User: The target is the ribosomal processing cysteine protease Prp from Erysipelotrichaceae.

Target sequence: MIYVYLNQKDRQIGSVKITGHADSTTETLDLVCAEVSAVSVGILNAIDTLCEGSCLIQMESGFVSIEVQSNSDTLQIILKTLVIQLETIINTNKKYIKMIRREV

Starting nanobody, numbered sequentially: QVQLVESGGGLVQAGGSLRLSCAASERNLGGYTFGWFRQAPGKEREFVAAIRWFSGRTDYADSVKGRFTISRDNNKNTISLQMNSLKPEDTAVYYCAAVLFASSMRPESYYKHWGQGTQVTVSS

Predicted starting complex, target first:
Amino acid sequence: MIYVYLNQKDRQIGSVKITGHADSTTETLDLVCAEVSAVSVGILNAIDTLCEGSCLIQMESGFVSIEVQSNSDTLQIILKTLVIQLETIINTNKKYIKMIRREV
Amino acid sequence: QVQLVESGGGLVQAGGSLRLSCAASERNLGGYTFGWFRQAPGKEREFVAAIRWFSGRTDYADSVKGRFTISRDNNKNTISLQMNSLKPEDTAVYYCAAVLFASSMRPESYYKHWGQGTQVTVSS
């Protein structure tokens, strides 16, 4: 099971954490893990390229953590794009991936 | 997962140049940061230089800035370290290292994959 943890305050994303996308027991879960991994790497490169130094980032096999350190409108567009892409995956894979939203 | 093999070490006179190469065995390097670290006998391993594979963004230790250049070649999946104006204090074993994306490029503890190292000796 892949979990996406989203923390928000006043409609601004404060953090995104993704877990469970490295270990798969079925072919379908393997595909969902690959989709999540590709989206994650792409967004991390976008943050590094367009908003260098804005986030505390950790990435390992099956784990991604993005914590906002220096917010901007550009960074929020990138993070909202990540959330939309993850929601797109969830919409057709509800058995394998969930989003957990928290207002902080 | 990613395997790293360094080459290009050797003996060189002070003021000379060497080019180190690191071959990376991985299908997709786009999420990786690559670093060069070095360890002189009896000293702790220290950061030398790093590069983000995708963006090409670099960072250098103050002691090598202006003398060393890190680069990557997308076609060959290699990372290179051009070392110019070499000094005896540059004598060390040089290690190529990699991590799947991290916030900072400098901390050794972030790097998960390491090569075996290549010896660089700078004679006076």

Model: All structures and effects described here come from computational prediction, not measurement.

User: In the nanobody's CDR2, is swapping Phe54 to Tyr and Arg57 to Gly predicted to be harmful or helpful?

Model: Harmful, apparently. In the starting design, Phe54 rests against the target's Asn45, while Arg57 forms salt bridges with the target's Asp48 and Glu52 and hydrogen-bonds to the Asp48 backbone. Glycine has no side chain to do that, and tyrosine adds a hydroxyl to accommodate. The variant cannot be placed reliably on the target, and either swap could be responsible.

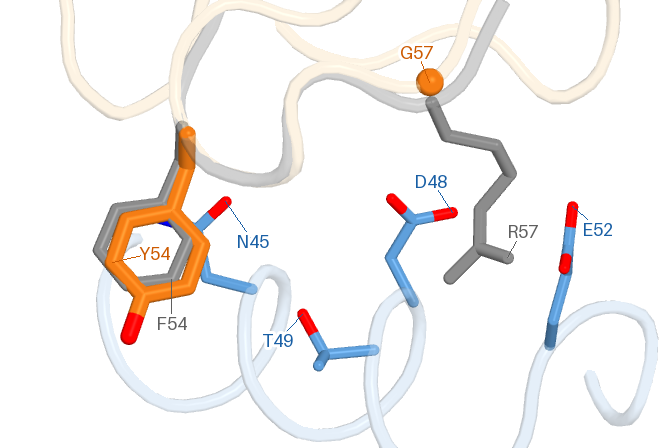
Phe54 to Tyr and Arg57 to Gly near the target's Asn45, Asp48 and Glu52, with old side chains gray, new ones orange and target residues blue. In every panel, a dashed line is a polar contact in that particular model; some don't hold up in repeat predictions, and the text doesn't count them.

User: With Arg57 to Pro and, in CDR3, Phe101 to Ser, would you expect a stronger or weaker binder?

Model: Much weaker, by prediction. Phe101 lies across the target's helical Leu44, Asn45 and Asp48 and its strand residues Ile57 and Met59. Small, polar serine would leave that partly greasy patch uncovered, while proline gives up the arginine's charge. No dependable binding arrangement emerges.

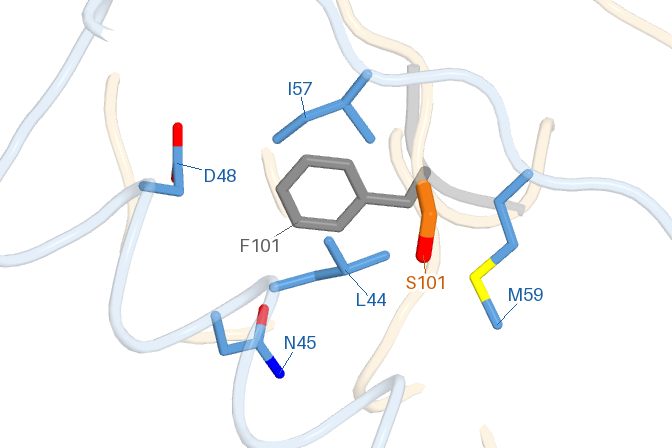
Phe101 to Ser, laid onto the earlier design's pose, with the target's Leu44, Asn45, Ile57 and Met59.

User: True or false: relative to the starting design, Phe101 to Val alone would favor predicted binding.

Model: False; predicted binding is about unchanged. Valine keeps only the contact with the target's Leu44. This suggests that a nonpolar group touching that leucine can suffice, and that the ring's wider reach is dispensable.

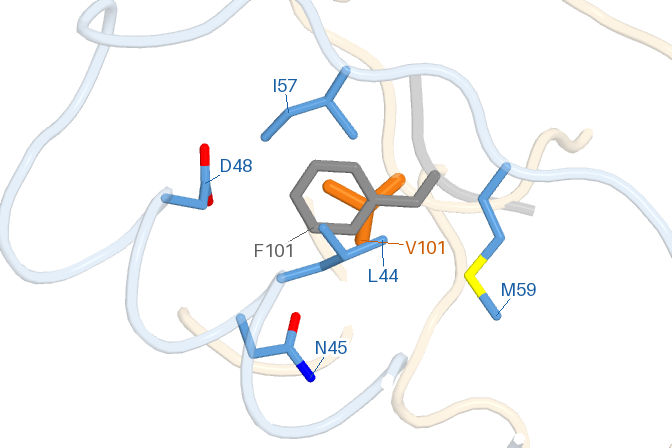
Phe101 to Val, with the target's Leu44, Asn45, Asp48, Ile57 and Met59.

User: Does Phe54 to His on its own look harmful or helpful?

Model: Harmful, the prediction suggests. Histidine puts a smaller, more polar ring where phenylalanine meets the target's Asn45, and the nanobody's placement becomes uncertain. The broad nonpolar face may matter even though its partner is polar.

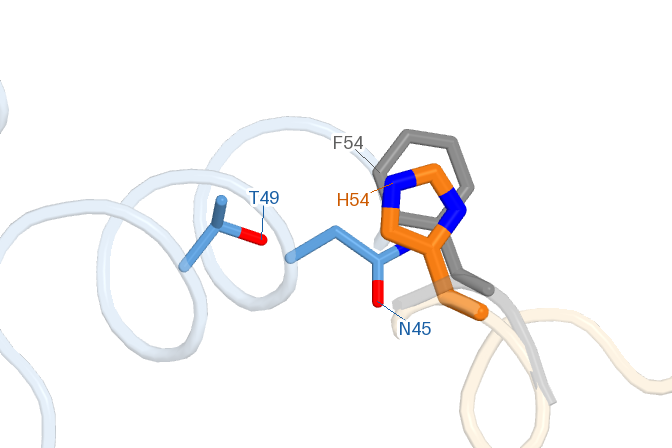
Phe54 to His beside the target's Asn45 and Thr49.

User: Would Phe54 to Tyr with Leu100 to Trp give a stronger or weaker predicted binder?

Model: Weaker. Leu100, in CDR3, sits against the target's Met59, a natural nonpolar pairing. Tryptophan is much bulkier and may not fit, but the modelled complex is too uncertain to tell, and the tyrosine could equally be at fault.

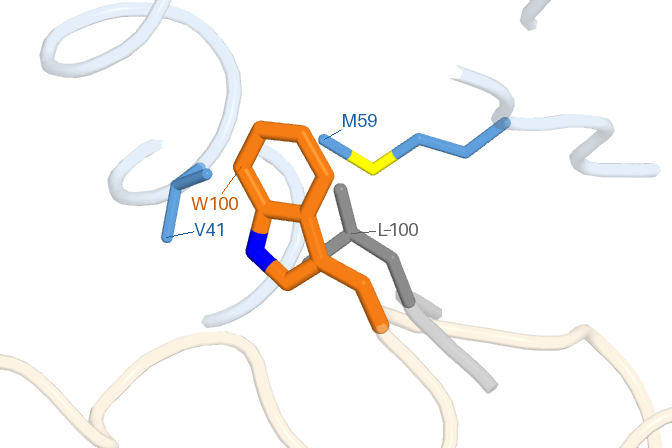
Leu100 to Trp, with the target's Val41 and Met59.

User: True or false: Phe54 to His with Ser103 to Leu would favor binding in the model.

Model: False; modelled binding is heavily disfavored. Ser103, in CDR3, hydrogen-bonds to the backbone of the target's Ile57, and leucine has no hydroxyl to offer. No trustworthy pose results, but the pair fares worse than the histidine alone, implying a cost for replacing this serine.

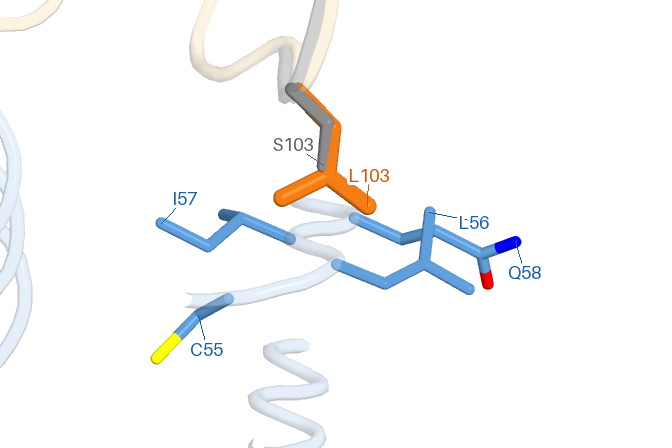
Ser103 to Leu, laid onto the earlier design's pose, beside the target's Cys55 through Gln58.

User: Is Gly31 to Ala, in CDR1, together with Arg57 to Asn predicted to hurt or help?

Model: Help, apparently, making this the best design so far. Gly31 only grazes the target's Val41, whereas alanine's methyl group settles against it. Asn57 gives up the salt bridges but hydrogen-bonds to the target's Asp48 and Glu52, retaining the bond to the Asp48 backbone. The nanobody's Phe101 also gains a backbone-to-backbone hydrogen bond with the target's Met59. The credit cannot be divided, and both swaps carry forward.

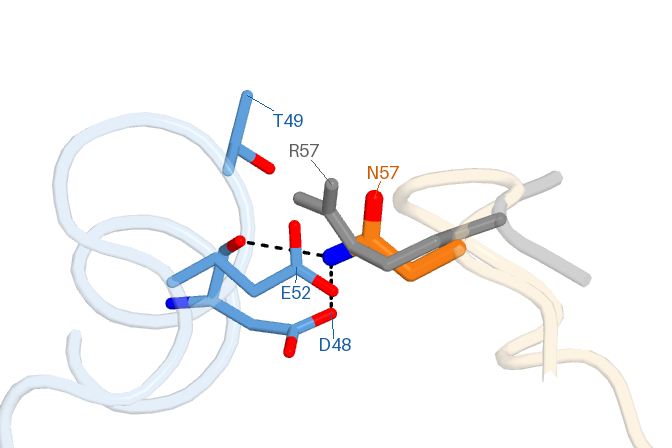
Arg57 to Asn, with the target's Asp48, Thr49 and Glu52.

User: Building on that, would you expect Leu100 to Tyr with Phe101 to Pro to bind more strongly or more weakly?

Model: More weakly, by prediction. Tyr100 extends from the target's Met59 to Glu60, and Pro101 preserves the backbone bond to Met59. But proline loses the phenylalanine's side-chain contacts, including the one with the target's Leu44 that valine retains. That loss plausibly outweighs the tyrosine's added reach.

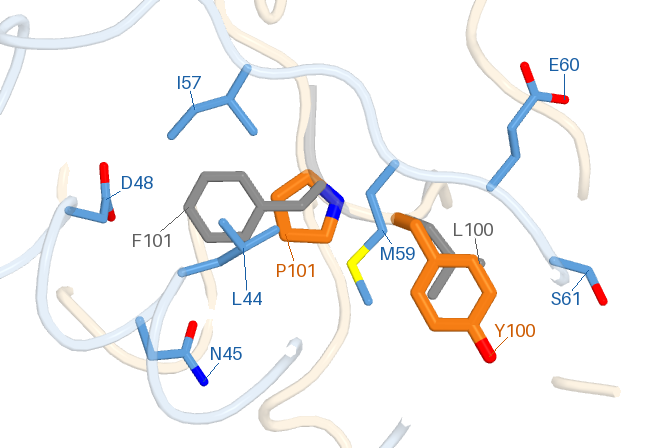
Leu100 to Tyr and Phe101 to Pro, with the target's Leu44, Asn45, Met59 and Glu60.

User: True or false: compared with the best design so far, Ala31 to Phe with Phe101 to Asp would favor predicted binding.

Model: False; predicted binding suffers badly. A large ring replaces the methyl against the target's Val41, and a negative charge replaces the ring beside its Leu44. Crowding and a buried charge are both possible explanations, but the model finds no convincing fit to check them against.

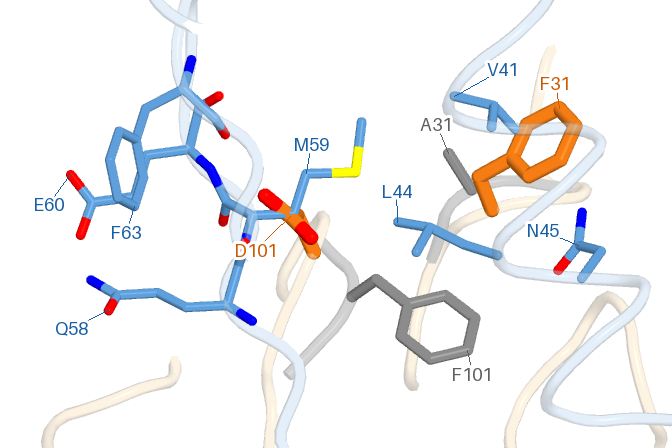
Ala31 to Phe and Phe101 to Asp, laid onto the earlier design's pose, with the target's Val41, Leu44, Asn45 and Met59.

User: Is Leu100 to Met with Phe101 to Met expected to be harmful or helpful?

Model: Helpful, apparently, and both join the best design so far. Met100 touches the target's Glu60 as well as Met59. Met101 covers less than phenylalanine but holds on to the target's Leu44 and Asn45, along with the backbone bond to Met59. Flexible nonpolar chains may adapt well between the helix and strand, though neither swap is tested alone.

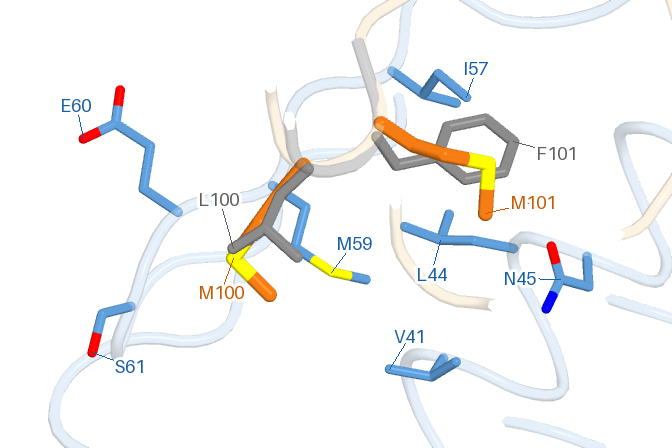
Leu100 to Met and Phe101 to Met, with the target's Leu44, Asn45, Met59 and Glu60.

User: Would Ser55 to Arg, in CDR2, make a stronger or weaker predicted binder?

Model: Weaker. Ser55 hydrogen-bonds to the target's Asp48. Arginine forms salt bridges with Asp48 and Glu52, bonds to the Asp48 backbone and touches Thr49. However, the nanobody's Asn57 loses its hydrogen bonds to Asp48, and its Arg52 no longer nestles against that residue. The long side chain seems to displace neighbors that already serve this acidic patch.

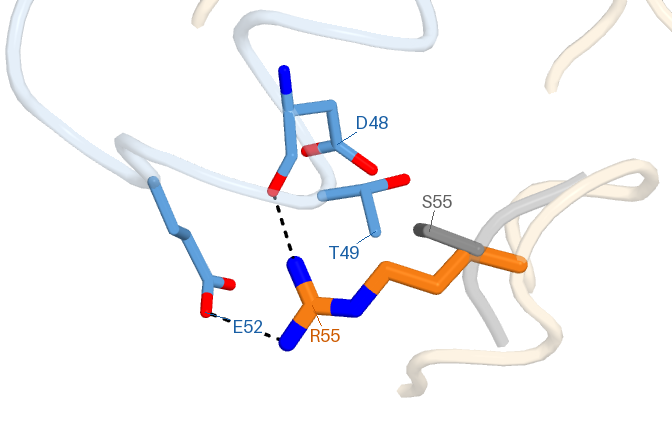
Ser55 to Arg, with the target's Asp48, Thr49 and Glu52.

User: True or false: Ser55 to Lys with Ser103 to Gly would favor modelled binding.

Model: False; modelled binding falls sharply. Lys55 trades the hydrogen bond to the target's Asp48 for a salt bridge with Glu52. The nanobody's Arg52 and Asn57 lose the same Asp48 contacts as before, although Met101 now touches it. In the best design so far, Ser103 bonds to the backbone of the target's Cys55 and Ile57 and leans on Leu56; glycine holds none of these steadily. Both sites probably contribute.

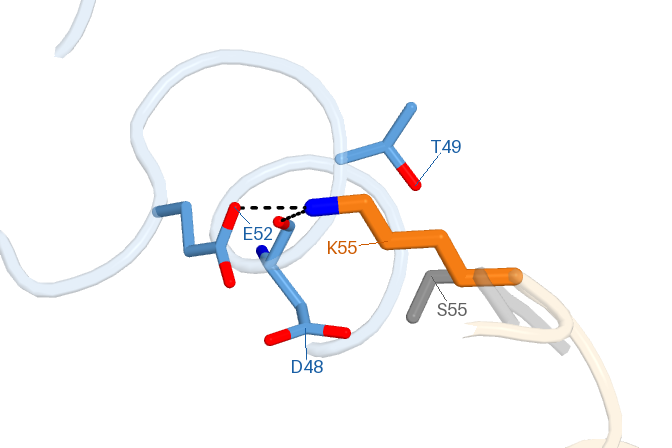
Ser55 to Lys, with the target's Asp48, Thr49 and Glu52.

User: Is Asn57 to Tyr predicted to be harmful or helpful?

Model: Very harmful, apparently. Asparagine's compact amide hydrogen-bonds to the target's Asp48 and Glu52, whereas tyrosine merely brushes Glu52. Its hydroxyl, at the far end of a rigid ring, seems poorly placed to replace those bonds.

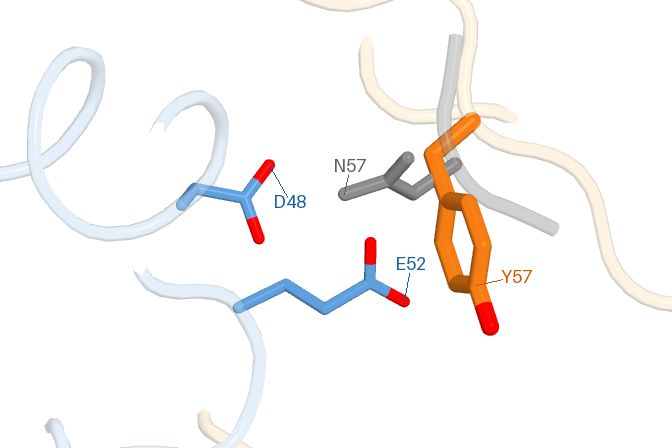
Asn57 to Tyr, with the target's Asp48 and Glu52.

User: If Phe54 to His is made in the current background, is the predicted binder stronger or weaker?

Model: Weaker. Histidine still meets the target's Asn45, but the nanobody's Arg52 loses its close packing with the target's Asp48, and Ser103 loses its bond to the target's Cys55 backbone. Phenylalanine may therefore help seat the wider interface.

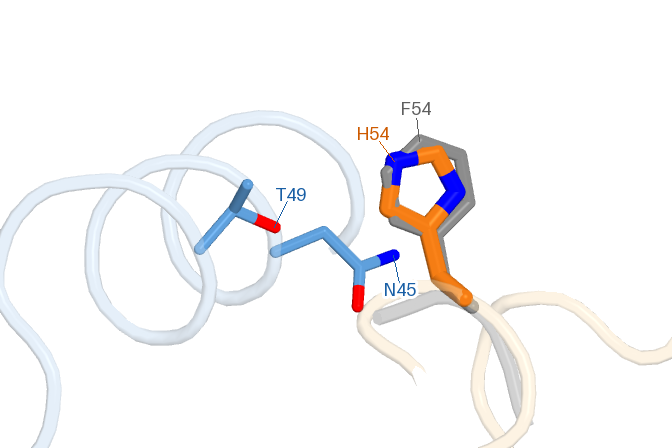
Phe54 to His, with the target's Asn45 and Thr49.

User: True or false: Phe54 to Lys with Ser103 to Val would favor predicted binding.

Model: False; predicted binding is far poorer. Lysine puts a flexible, charged chain in place of the ring against the target's Asn45. Valine brings branching and no hydroxyl to the target's strand around Ile57. With the pose unresolved, the damage cannot be apportioned.

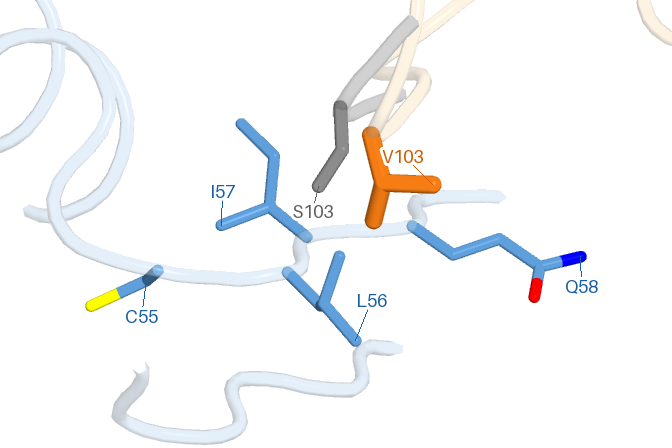
Ser103 to Val, laid onto the earlier design's pose, beside the target's Cys55 through Gln58.

User: Is Phe54 to Leu with Met101 to Leu expected to hurt or help?

Model: Hurt, apparently. Leu54 still touches the target's Asn45. Leu101 keeps the target's Leu44 and the backbone bond to Met59 but no longer reaches Asn45. That loss is an incomplete explanation, since valine also lacks the contact at no apparent cost. Removing the ring at position 54 may contribute.

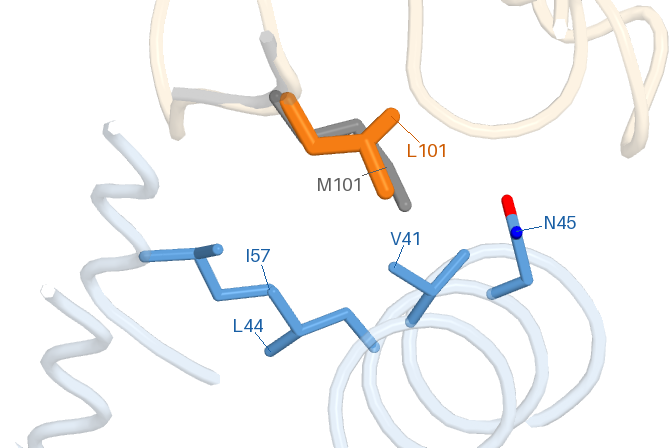
Met101 to Leu, with the target's Val41, Leu44, Asn45 and Ile57.

User: Would Phe54 to Gln with Ser103 to Gly be a stronger or weaker binder in the model?

Model: Weaker, as modelled. Gln54 stays against the target's Asn45, though without an aromatic face. Gly103 retains the backbone-to-backbone bond with the target's Ile57 but loses serine's other hydrogen bonds and its contact with Leu56. Backbone pairing alone may be too little here, although the glutamine could also account for the decline.

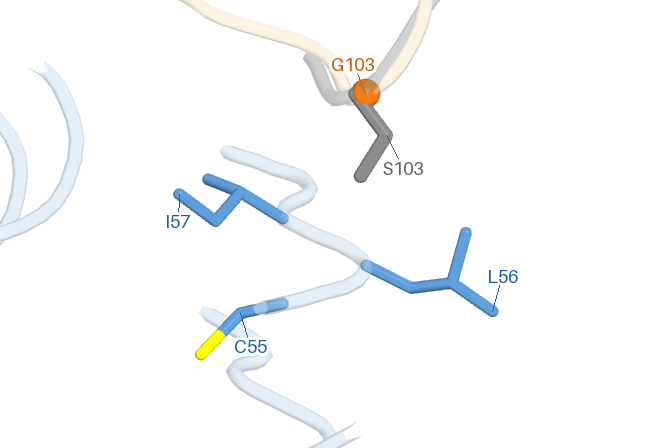
Ser103 to Gly, with the target's Cys55, Leu56 and Ile57.

User: True or false: Ala102 to Arg, in CDR3, would favor predicted binding over the best design so far.

Model: True, by a large predicted margin, and the swap is kept. Alanine hardly reaches the target's Ile57 and Gln58. Arginine lies along Gln58 and forms a salt bridge with the target's Glu60. Unlike arginine at position 55, it costs no neighboring contacts, which probably explains why the added charge pays off.

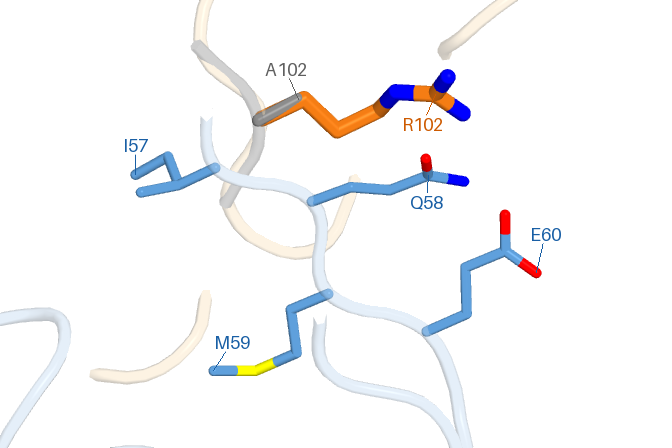
Ala102 to Arg, with the target's Ile57, Gln58, Met59 and Glu60.

User: Which design is best overall?

Model: That last variant, which is predicted to bind far better than the start and has a confidently modelled interface. It carries Gly31 to Ala, Arg57 to Asn, Leu100 to Met, Phe101 to Met and Ala102 to Arg.

Final sequence: QVQLVESGGGLVQAGGSLRLSCAASERNLGAYTFGWFRQAPGKEREFVAAIRWFSGNTDYADSVKGRFTISRDNNKNTISLQMNSLKPEDTAVYYCAAVMMRSSMRPESYYKHWGQGTQVTVSS

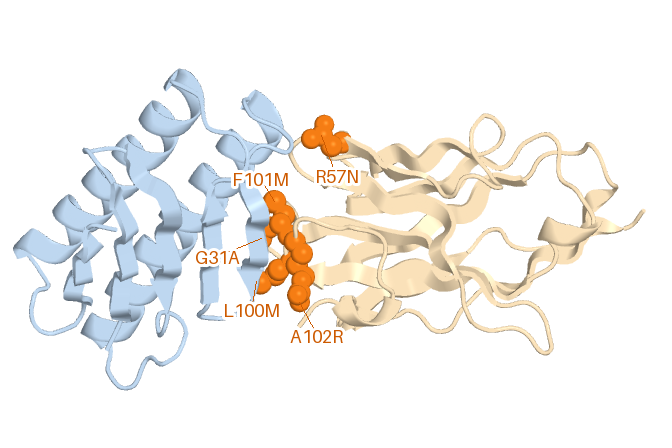
The final complex, with the target pale blue, the nanobody pale orange and side chains that differ from the start as orange spheres.

User: What does this target want from a binder?

Model: The predictions favor gripping both its helical face and the neighboring strand. On the helix, they favor the nanobody's small Ala31 against Val41, with the Gly30 backbone and Phe54 ring against Asn45. Around the target's Asp48, they favor Arg52's salt bridge supported by short hydrogen-bonding side chains, Ser55 and Asn57, the latter also reaching Glu52.

In CDR3, they favor flexible, nonpolar Met100 and Met101 over the target's Met59 and Leu44, Arg102 paired with its Glu60, and Ser103 bonding to its strand backbone.

They disfavor replacing Phe54, long positive side chains at position 55 and tyrosine at 57. On less direct evidence, from paired swaps, they also disfavor bulk at 31, large rings at 100, serine, aspartate or proline at 101, and losing the hydroxyl at 103.